How can a nanobody grip a surface where greasy and aromatic side chains lie among charges and exposed loop backbone? That is the problem posed by this site on a phage gp6-like head-tail connector protein, since any polar group that gets buried needs a partner to replace the water it loses.

The target sequence, possibly one domain of the protein: MTDYAFYMTVYLGDSIPQEDFDRLAKRAEEQIARYKRIYRVDAPDANSENMAICAMADALYYFETAQNGGIVTSSSIGSVSSSQKTDAIDISPKAQAAELYRCACQYLDIYRGCSLC

The starting nanobody: QVQLVESGGGLAQAGGSLRLSCAASGRISSTLRVAWFRQPPGKEREFVAAGSWYGIRSYYADSVKGRFTISRDNAKNTVYLQMNSLKPEDTAVYYCAAREGHLSYREEEYDYWGQGTQVTVSS

Predicted starting complex, target first:
Amino acid sequence: MTDYAFYMTVYLGDSIPQEDFDRLAKRAEEQIARYKRIYRVDAPDANSENMAICAMADALYYFETAQNGGIVTSSSIGSVSSSQKTDAIDISPKAQAAELYRCACQYLDIYRGCSLC
Amino acid sequence: QVQLVESGGGLAQAGGSLRLSCAASGRISSTLRVAWFRQPPGKEREFVAAGSWYGIRSYYADSVKGRFTISRDNAKNTVYLQMNSLKPEDTAVYYCAAREGHLSYREEEYDYWGQGTQVTVSS
Repeated sequence: MTDYAFYMTVYLGDSIPQEDFDRLAKRAEEQIARYKRIYRVDAPDANSENMAICAMADALYYFETAQNGGIVTSSSIGSVSSSQKTDAIDISPKAQAAELYRCACQYLDIYRGCSLC
Repeated sequence: QVQLVESGGGLAQAGGSLRLSCAASGRISSTLRVAWFRQPPGKEREFVAAGSWYGIRSYYADSVKGRFTISRDNAKNTVYLQMNSLKPEDTAVYYCAAREGHLSYREEEYDYWGQGTQVTVSS
């Protein structure tokens, strides 16, 4: 089980407040469960799945923050008035799914057919 | 690919302050973690402080707790190390390092490194 103590002391998480962690970790667990229904998923070490859950929770929190206006994204105002355009964060569902998969692959071996992710 | 450039080093008097900057360029992912390490003269490189671009918490070596503070400017893709109450033993080359995934106290787990900036504290 991945809890906030593991997030803080083993993963060394620094982004998610305690009140938000359990719900984000559960979403990460559900996504890993979906990967396991589709693919072969191996955890190389005892902590690998818990580390993946933490990384995916961080990514979920990052996207939630961006969606709620905490991170500057491509502005709807940028076409009308000039602004200092920086690299905008892609928060589309496809980009979020791809980032969650990338985070899982940092710690888990996910086999799609004959190749490792 | 992330490139890191440190700046802000120099000479300080004991009790003084300096602020180091670590500017990142390239792709800044949701899981990029940044740490400061330092190498005192004739010693091994050691952990100083760590955090993430969007983090609310920072981790510090015991030798710098209460004196050093990480801050962030996400609009500039820059992490700062505010060094207060400097001591001669803080003299070192300070390095900014980054990795994807979890934070680590171990320098060998970091993939991206800046060039280093010299901090010298005189008594």

Every structure and binding outcome here is computed, not measured. Residues are numbered sequentially along each chain, without an antibody numbering scheme. Each variant is made from, and compared with, the best design so far.

In the nanobody's CDR2, Tyr59 rests against target Leu12 and hydrogen-bonds to the backbone of Met8 and Gly13. How does Tyr59→Val compare with the starting design?

Prediction: It probably underperforms. No reliable binding pose emerges, perhaps because valine is too short to cover the surface beneath the ring.

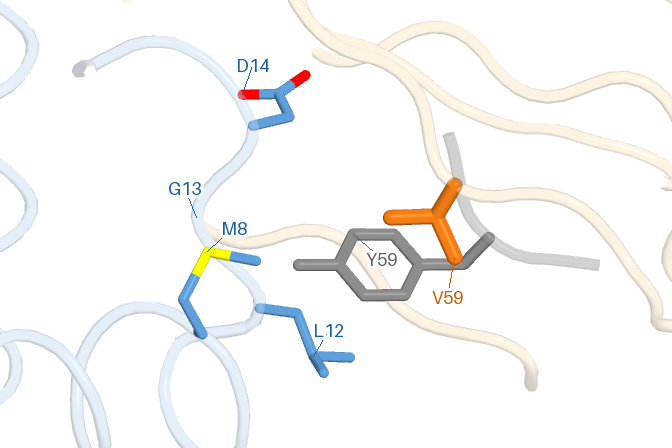
Tyr59→Val near target Met8, Leu12, Gly13 and Asp14, with the old side chain gray, the new one orange and target residues blue. Dashes in these pictures mark polar contacts in a single prediction; the text counts only contacts that most of the models share.

Arg33, in CDR1, forms a salt bridge with target Asp58 and a hydrogen bond with Tyr11. Does Arg33→Gln help, hurt or make no difference?

Prediction: It hurts badly, leaving the docking uncertain. Glutamine can hydrogen-bond, but presumably lacks the reach and positive charge to pair with Asp58.

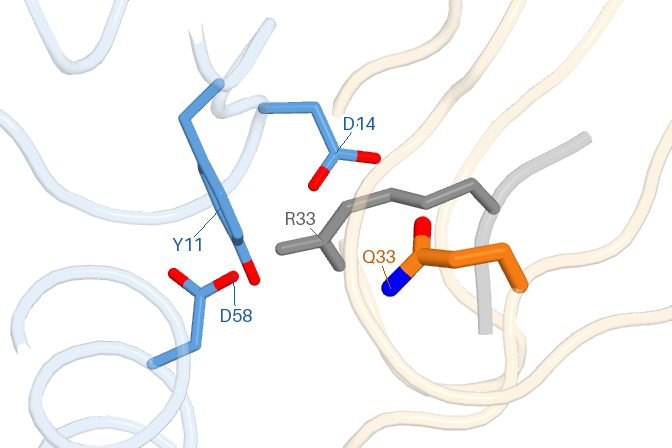
Arg33→Gln beside target Tyr11, Asp14 and Asp58.

Is binding up, down or flat after Tyr59→Ala, which removes the ring that meets target Met8, Leu12 and Gly13?

Prediction: Far down, again without a dependable pose. Alanine fares worse than valine did, suggesting that this position needs substantial hydrophobic surface.

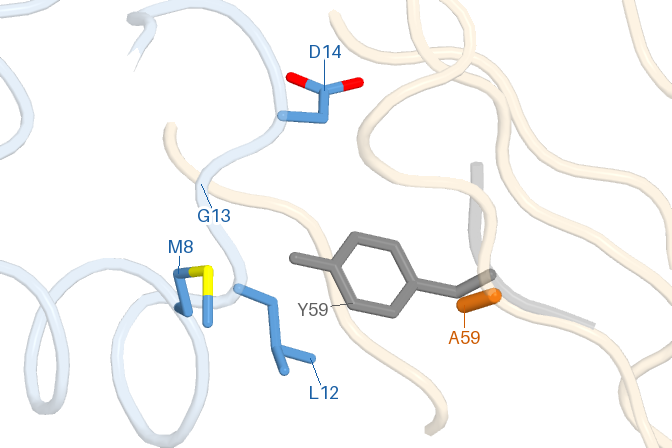
Tyr59→Ala, overlaid on the earlier pose, near target Met8, Leu12 and Gly13.

Ser30, in CDR1, touches target Tyr62 and hydrogen-bonds to Glu99. Would Ser30→Tyr be expected to raise or lower binding?

Prediction: Raise it, most likely. Tyrosine keeps the Glu99 bond and lies against target Ala59, Tyr62 and Glu99, plausibly burying more helical surface. The pose shifts: binder Arg33 loses its bond to Tyr11 but gains a salt bridge with Asp14, binder Ile56 reaches Ser15, and binder His102 loses its backbone bond to Tyr107. This substitution is carried forward.

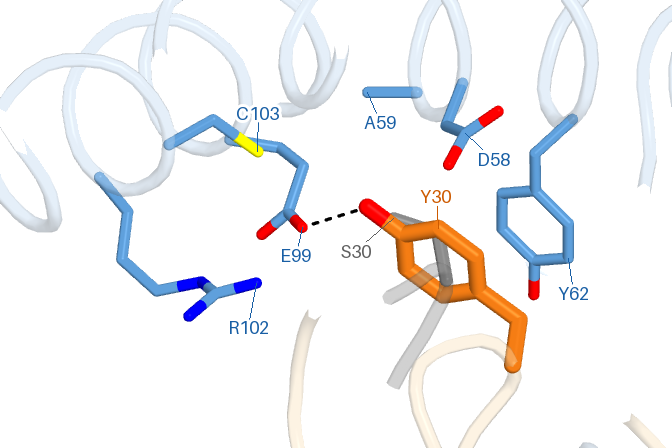
Ser30→Tyr among target Ala59, Tyr62 and Glu99.

Ile56, in CDR2, bonds backbone to backbone with target Asp14 and leans on Ser15 and Pro17. Is Ile56→Phe beneficial, detrimental or neutral?

Prediction: About neutral, so isoleucine stays. In a shifted pose, the backbone bond survives and the ring spreads along the target loop from Asp14 to Pro17. Broader contact apparently adds little here.

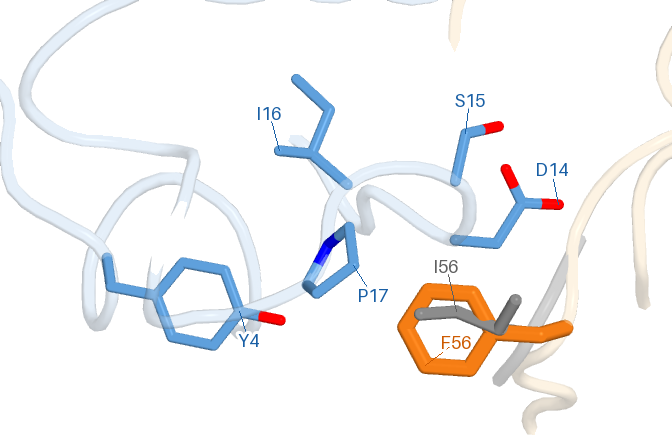
Ile56→Phe along target Asp14, Ser15, Ile16 and Pro17.

Trp53, in CDR2, has no steady contact with the target. Is the Trp53→Leu variant expected to keep, gain or lose binding?

Prediction: It is likely to gain binding, and is adopted. Leucine makes no lasting contact either. Elsewhere, binder Arg57 gains a bond to the backbone of target Ile16, and framework Arg72 replaces Arg33 as the salt-bridge partner of target Asp14. A smaller side chain may let CDR2 settle differently, though the contacts do not establish the cause.

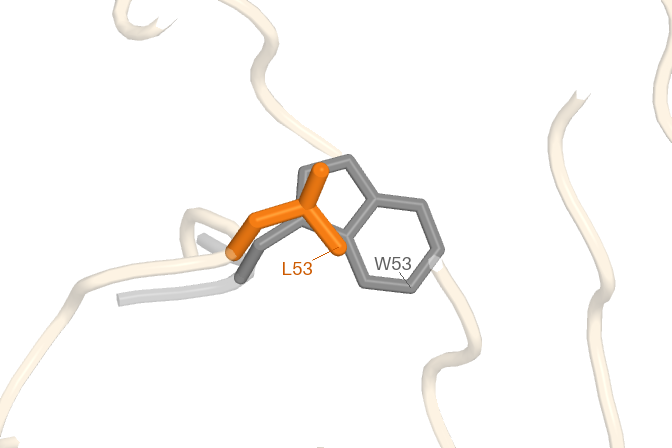
Trp53→Leu, with no target residue close enough to be drawn.

The neighboring Tyr54 now sits against target Ile71. How does Tyr54→Leu compare with the best design so far?

Prediction: It probably matches it, and tyrosine remains. Leucine meets target Tyr62 instead, perhaps trading one modest hydrophobic contact for another.

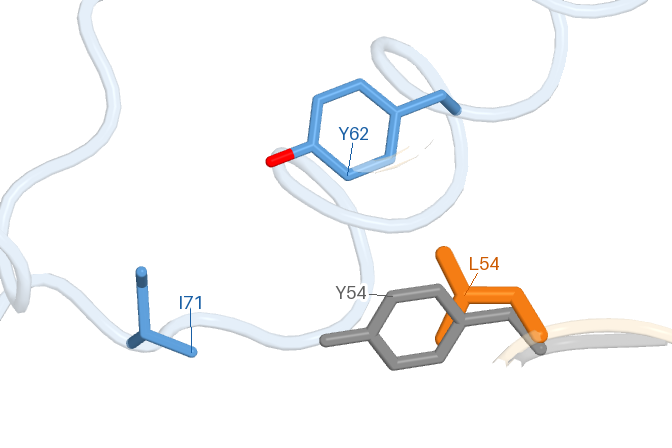
Tyr54→Leu near target Tyr62 and Ile71.

Ser52, in CDR2, hydrogen-bonds to target Asp14 through both its side chain and its backbone. Does Ser52→Asp help, hurt or change nothing?

Prediction: It hurts greatly, and the modelled complex becomes unreliable. A hydroxyl can donate a hydrogen bond to Asp14, whereas another carboxylate would probably repel it.

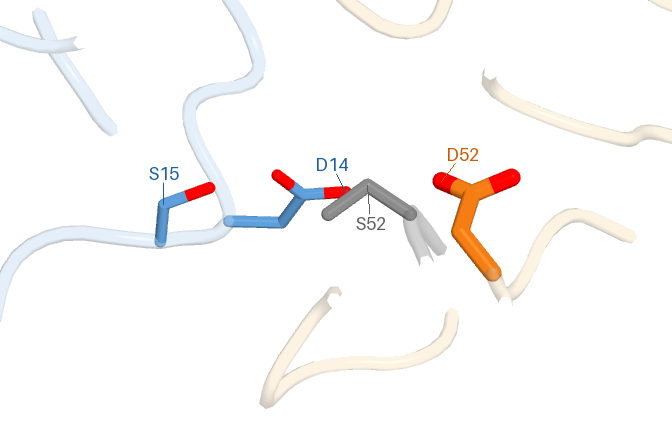
Ser52→Asp beside target Asp14 and Ser15.

Gly51, also in CDR2, only grazes target Asp14. Does binding go up, go down or stay flat with Gly51→Asn?

Prediction: Sharply down, with no trustworthy pose. Although asparagine could in principle bond to Asp14, there may be no room for it.

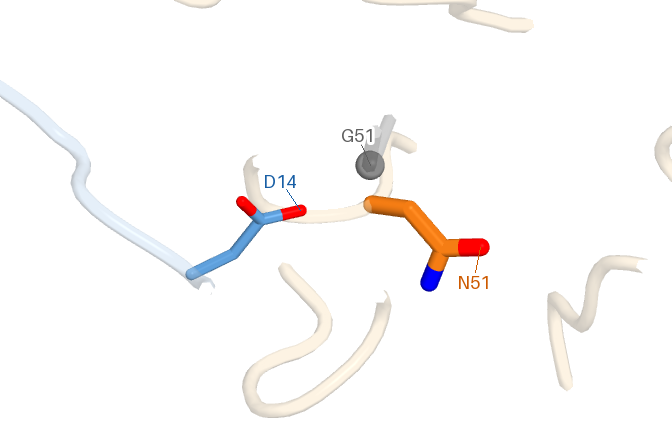
Gly51→Asn, overlaid on the earlier pose, near target Asp14.

Would Gly51→Ile, placing a hydrophobic side chain at that same faint contact with target Asp14, raise or lower binding?

Prediction: Lower it greatly, most likely. The nanobody again finds no clear placement. Similar outcomes for polar and nonpolar replacements point toward crowding, or a backbone shape that favors glycine.

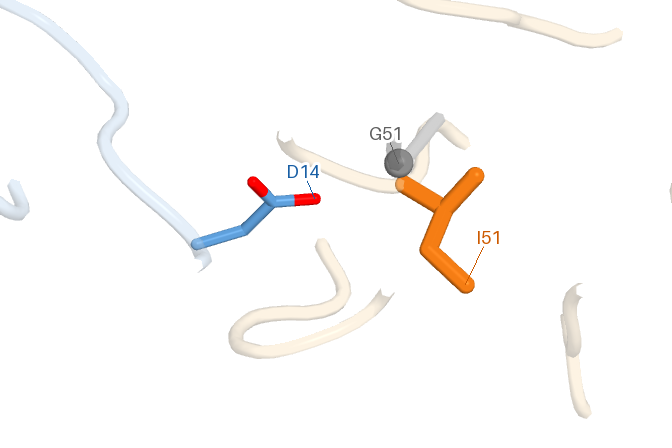
Gly51→Ile, overlaid on the earlier pose, near target Asp14.

Which label fits Gly51→Asp, where the glycine just brushes target Asp14: beneficial, detrimental or neutral?

Prediction: Strongly detrimental, with the binding mode unresolved. Charge repulsion may contribute, but added bulk is the likelier common cause, since the uncharged replacements fare as poorly.

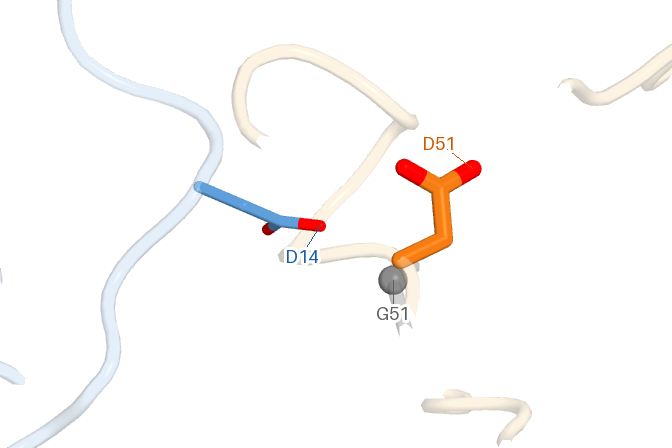
Gly51→Asp, overlaid on the earlier pose, near target Asp14.

In the best design so far, Arg33 still pairs with target Asp58. Should the Arg33→Tyr variant keep, gain or lose binding?

Prediction: It is likely to lose a great deal, and no convincing pose appears. Tyrosine is large and can donate a hydrogen bond but, like glutamine, is uncharged, which suggests that the salt bridge matters.

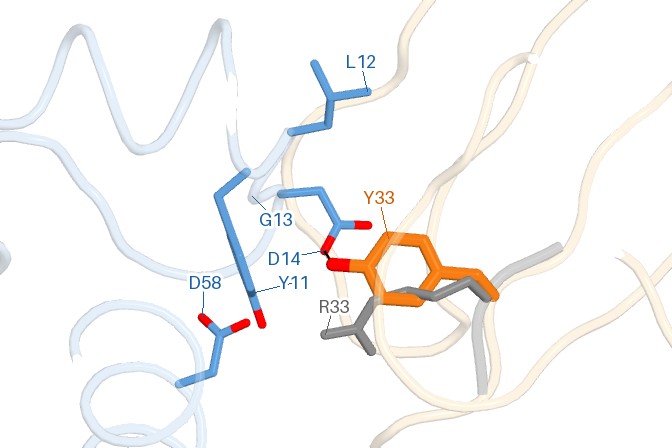
Arg33→Tyr near target Tyr11, Asp14 and Asp58.

Arg57, in CDR2, hydrogen-bonds to target Tyr4 and the backbone of Gly13 and Ile16. It also lies against Met8 and Asp14, pairing its own backbone with that of Asp14. How does Arg57→His compare?

Prediction: It probably performs about as well, and arginine is retained. Histidine gives up the bonds to Tyr4, Gly13 and Ile16 but preserves the packing and backbone pairing, which may be the more important contributions.

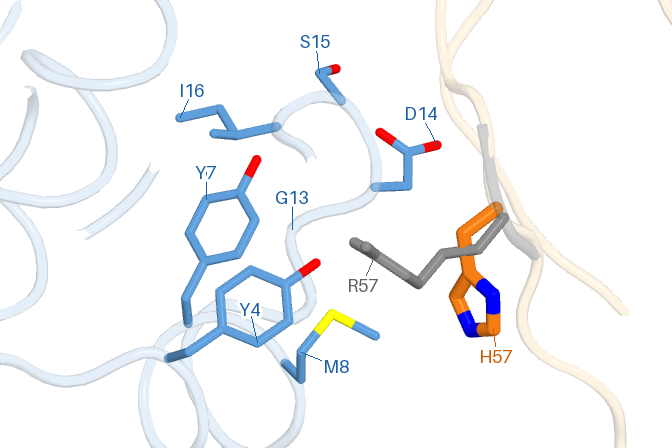
Arg57→His among target Tyr4, Met8, Gly13, Asp14 and Ile16.

Tyr59 bonds to the backbone of target Met8 and Gly13 while covering Leu12 and Gly13. Is Tyr59→Phe a help, a harm or neither?

Prediction: Neither, so tyrosine stays. Phenylalanine loses those bonds but still covers Leu12 and Gly13, while binder Ser52 picks up a bond to target Ser15. Alongside valine and alanine, this implies that the ring matters more than its hydroxyl.

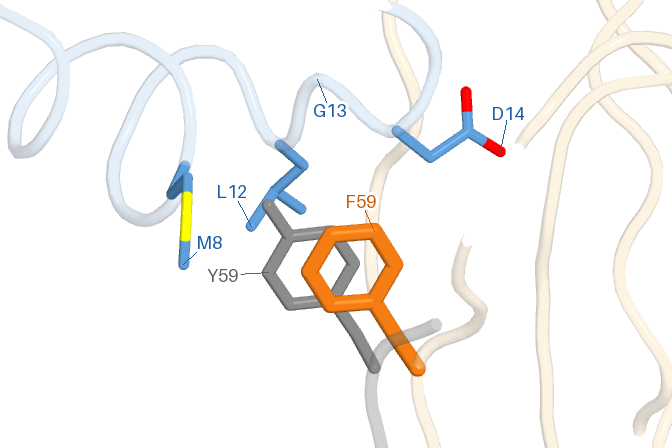
Tyr59→Phe near target Met8, Leu12 and Gly13.

Tyr30 nestles against target Ala59, Tyr62 and Glu99, hydrogen-bonding to the last. Is binding up, down or flat after Tyr30→Glu?

Prediction: Far down. Glutamate touches and bonds to Tyr62 but loses Ala59 and Glu99, probably because it is smaller and is repelled by this acidic neighborhood. Binder Leu103 gains contact with target Asp14, but the binder's Arg57 bond to Ile16 and Arg72 bridge to Asp14 disappear.

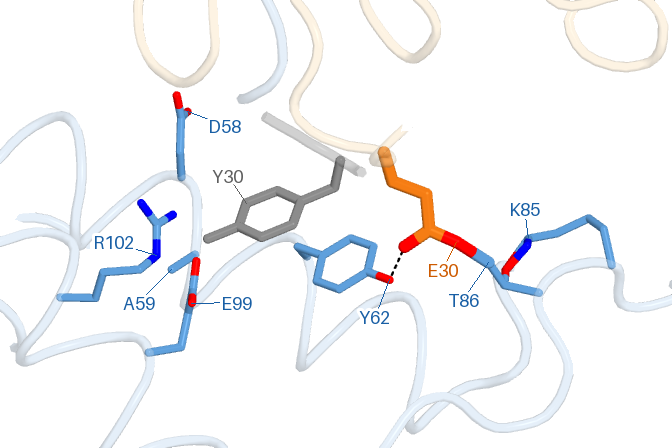
Tyr30→Glu near target Asp58, Ala59, Tyr62 and Glu99.

Leu103, in CDR3, rests on target Leu12. Should Leu103→Trp raise or lower binding?

Prediction: Lower it substantially, most likely. Tryptophan keeps the Leu12 contact and even bonds to its backbone, but the pose moves, and binder Arg33 replaces Arg72 in the salt bridge to target Asp14. The bulky ring may push the interface out of its preferred fit.

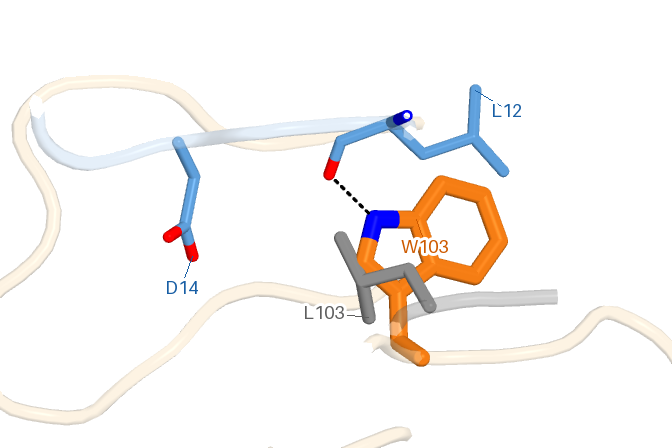
Leu103→Trp beside target Leu12 and Asp14.

Is Leu103→Ile, at the same contact with target Leu12, beneficial, detrimental or neutral?

Prediction: Beneficial, and it is carried forward. Isoleucine touches the same residue, so the contacts do not explain the gain. Its branching may fit more snugly without adding bulk.

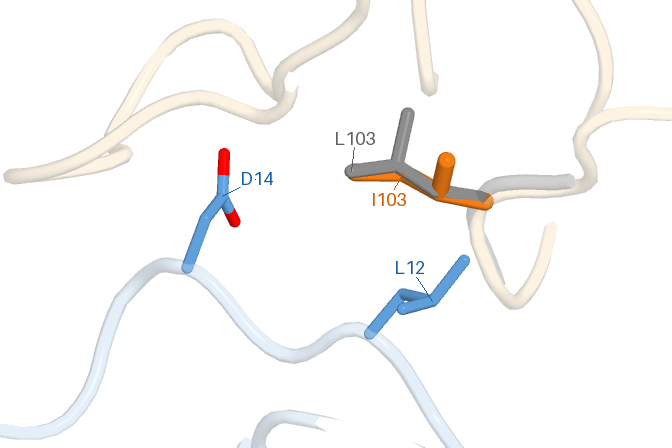
Leu103→Ile beside target Leu12 and Asp14.

The best design overall combines Ser30→Tyr, Trp53→Leu and Leu103→Ile. It has a confidently modelled interface and is predicted to bind far better than the starting nanobody.

Its sequence: QVQLVESGGGLAQAGGSLRLSCAASGRISYTLRVAWFRQPPGKEREFVAAGSLYGIRSYYADSVKGRFTISRDNAKNTVYLQMNSLKPEDTAVYYCAAREGHISYREEEYDYWGQGTQVTVSS

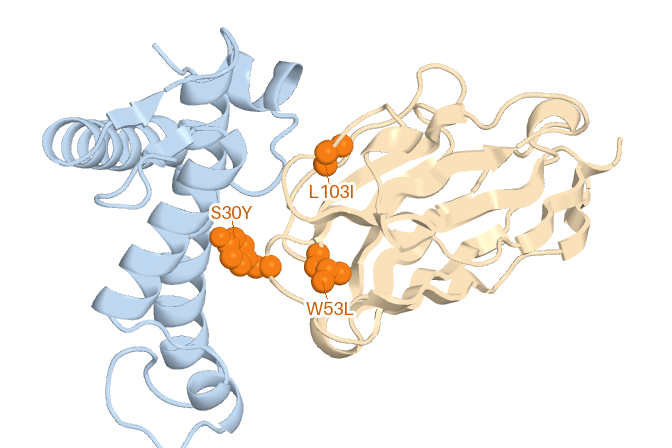
The whole final complex, with the target pale blue, the nanobody pale orange and the side chains that differ from the start as orange spheres.

What, then, does this target want? On its helices, the predictions favor tyrosine at binder position 30, covering Ala59 and Tyr62 and bonding to Glu99, and arginine at 33, pairing with Asp58. Binder His102 also meets target Tyr11, Met51 and Tyr107, though it was never varied.

Around target Leu12, they favor an aromatic ring at binder position 59 and a compact hydrophobic side chain at 103, preferably isoleucine, with binder Tyr105 alongside. Target Asp14 is held by the nanobody's Ser52, Arg72 and the backbone at 56 and 57. Binder positions 54, 56 and 57 tolerate the alternatives tried, while leucine is preferred to tryptophan at 53, away from direct contact.

The predictions argue against acidic side chains at binder positions 30 and 52, losing the charge at 33, shrinking the ring at 59, adding a side chain at 51, and tryptophan at 103. An extra contact or hydrogen bond does not by itself improve predicted binding here; size and charge must also suit the spot.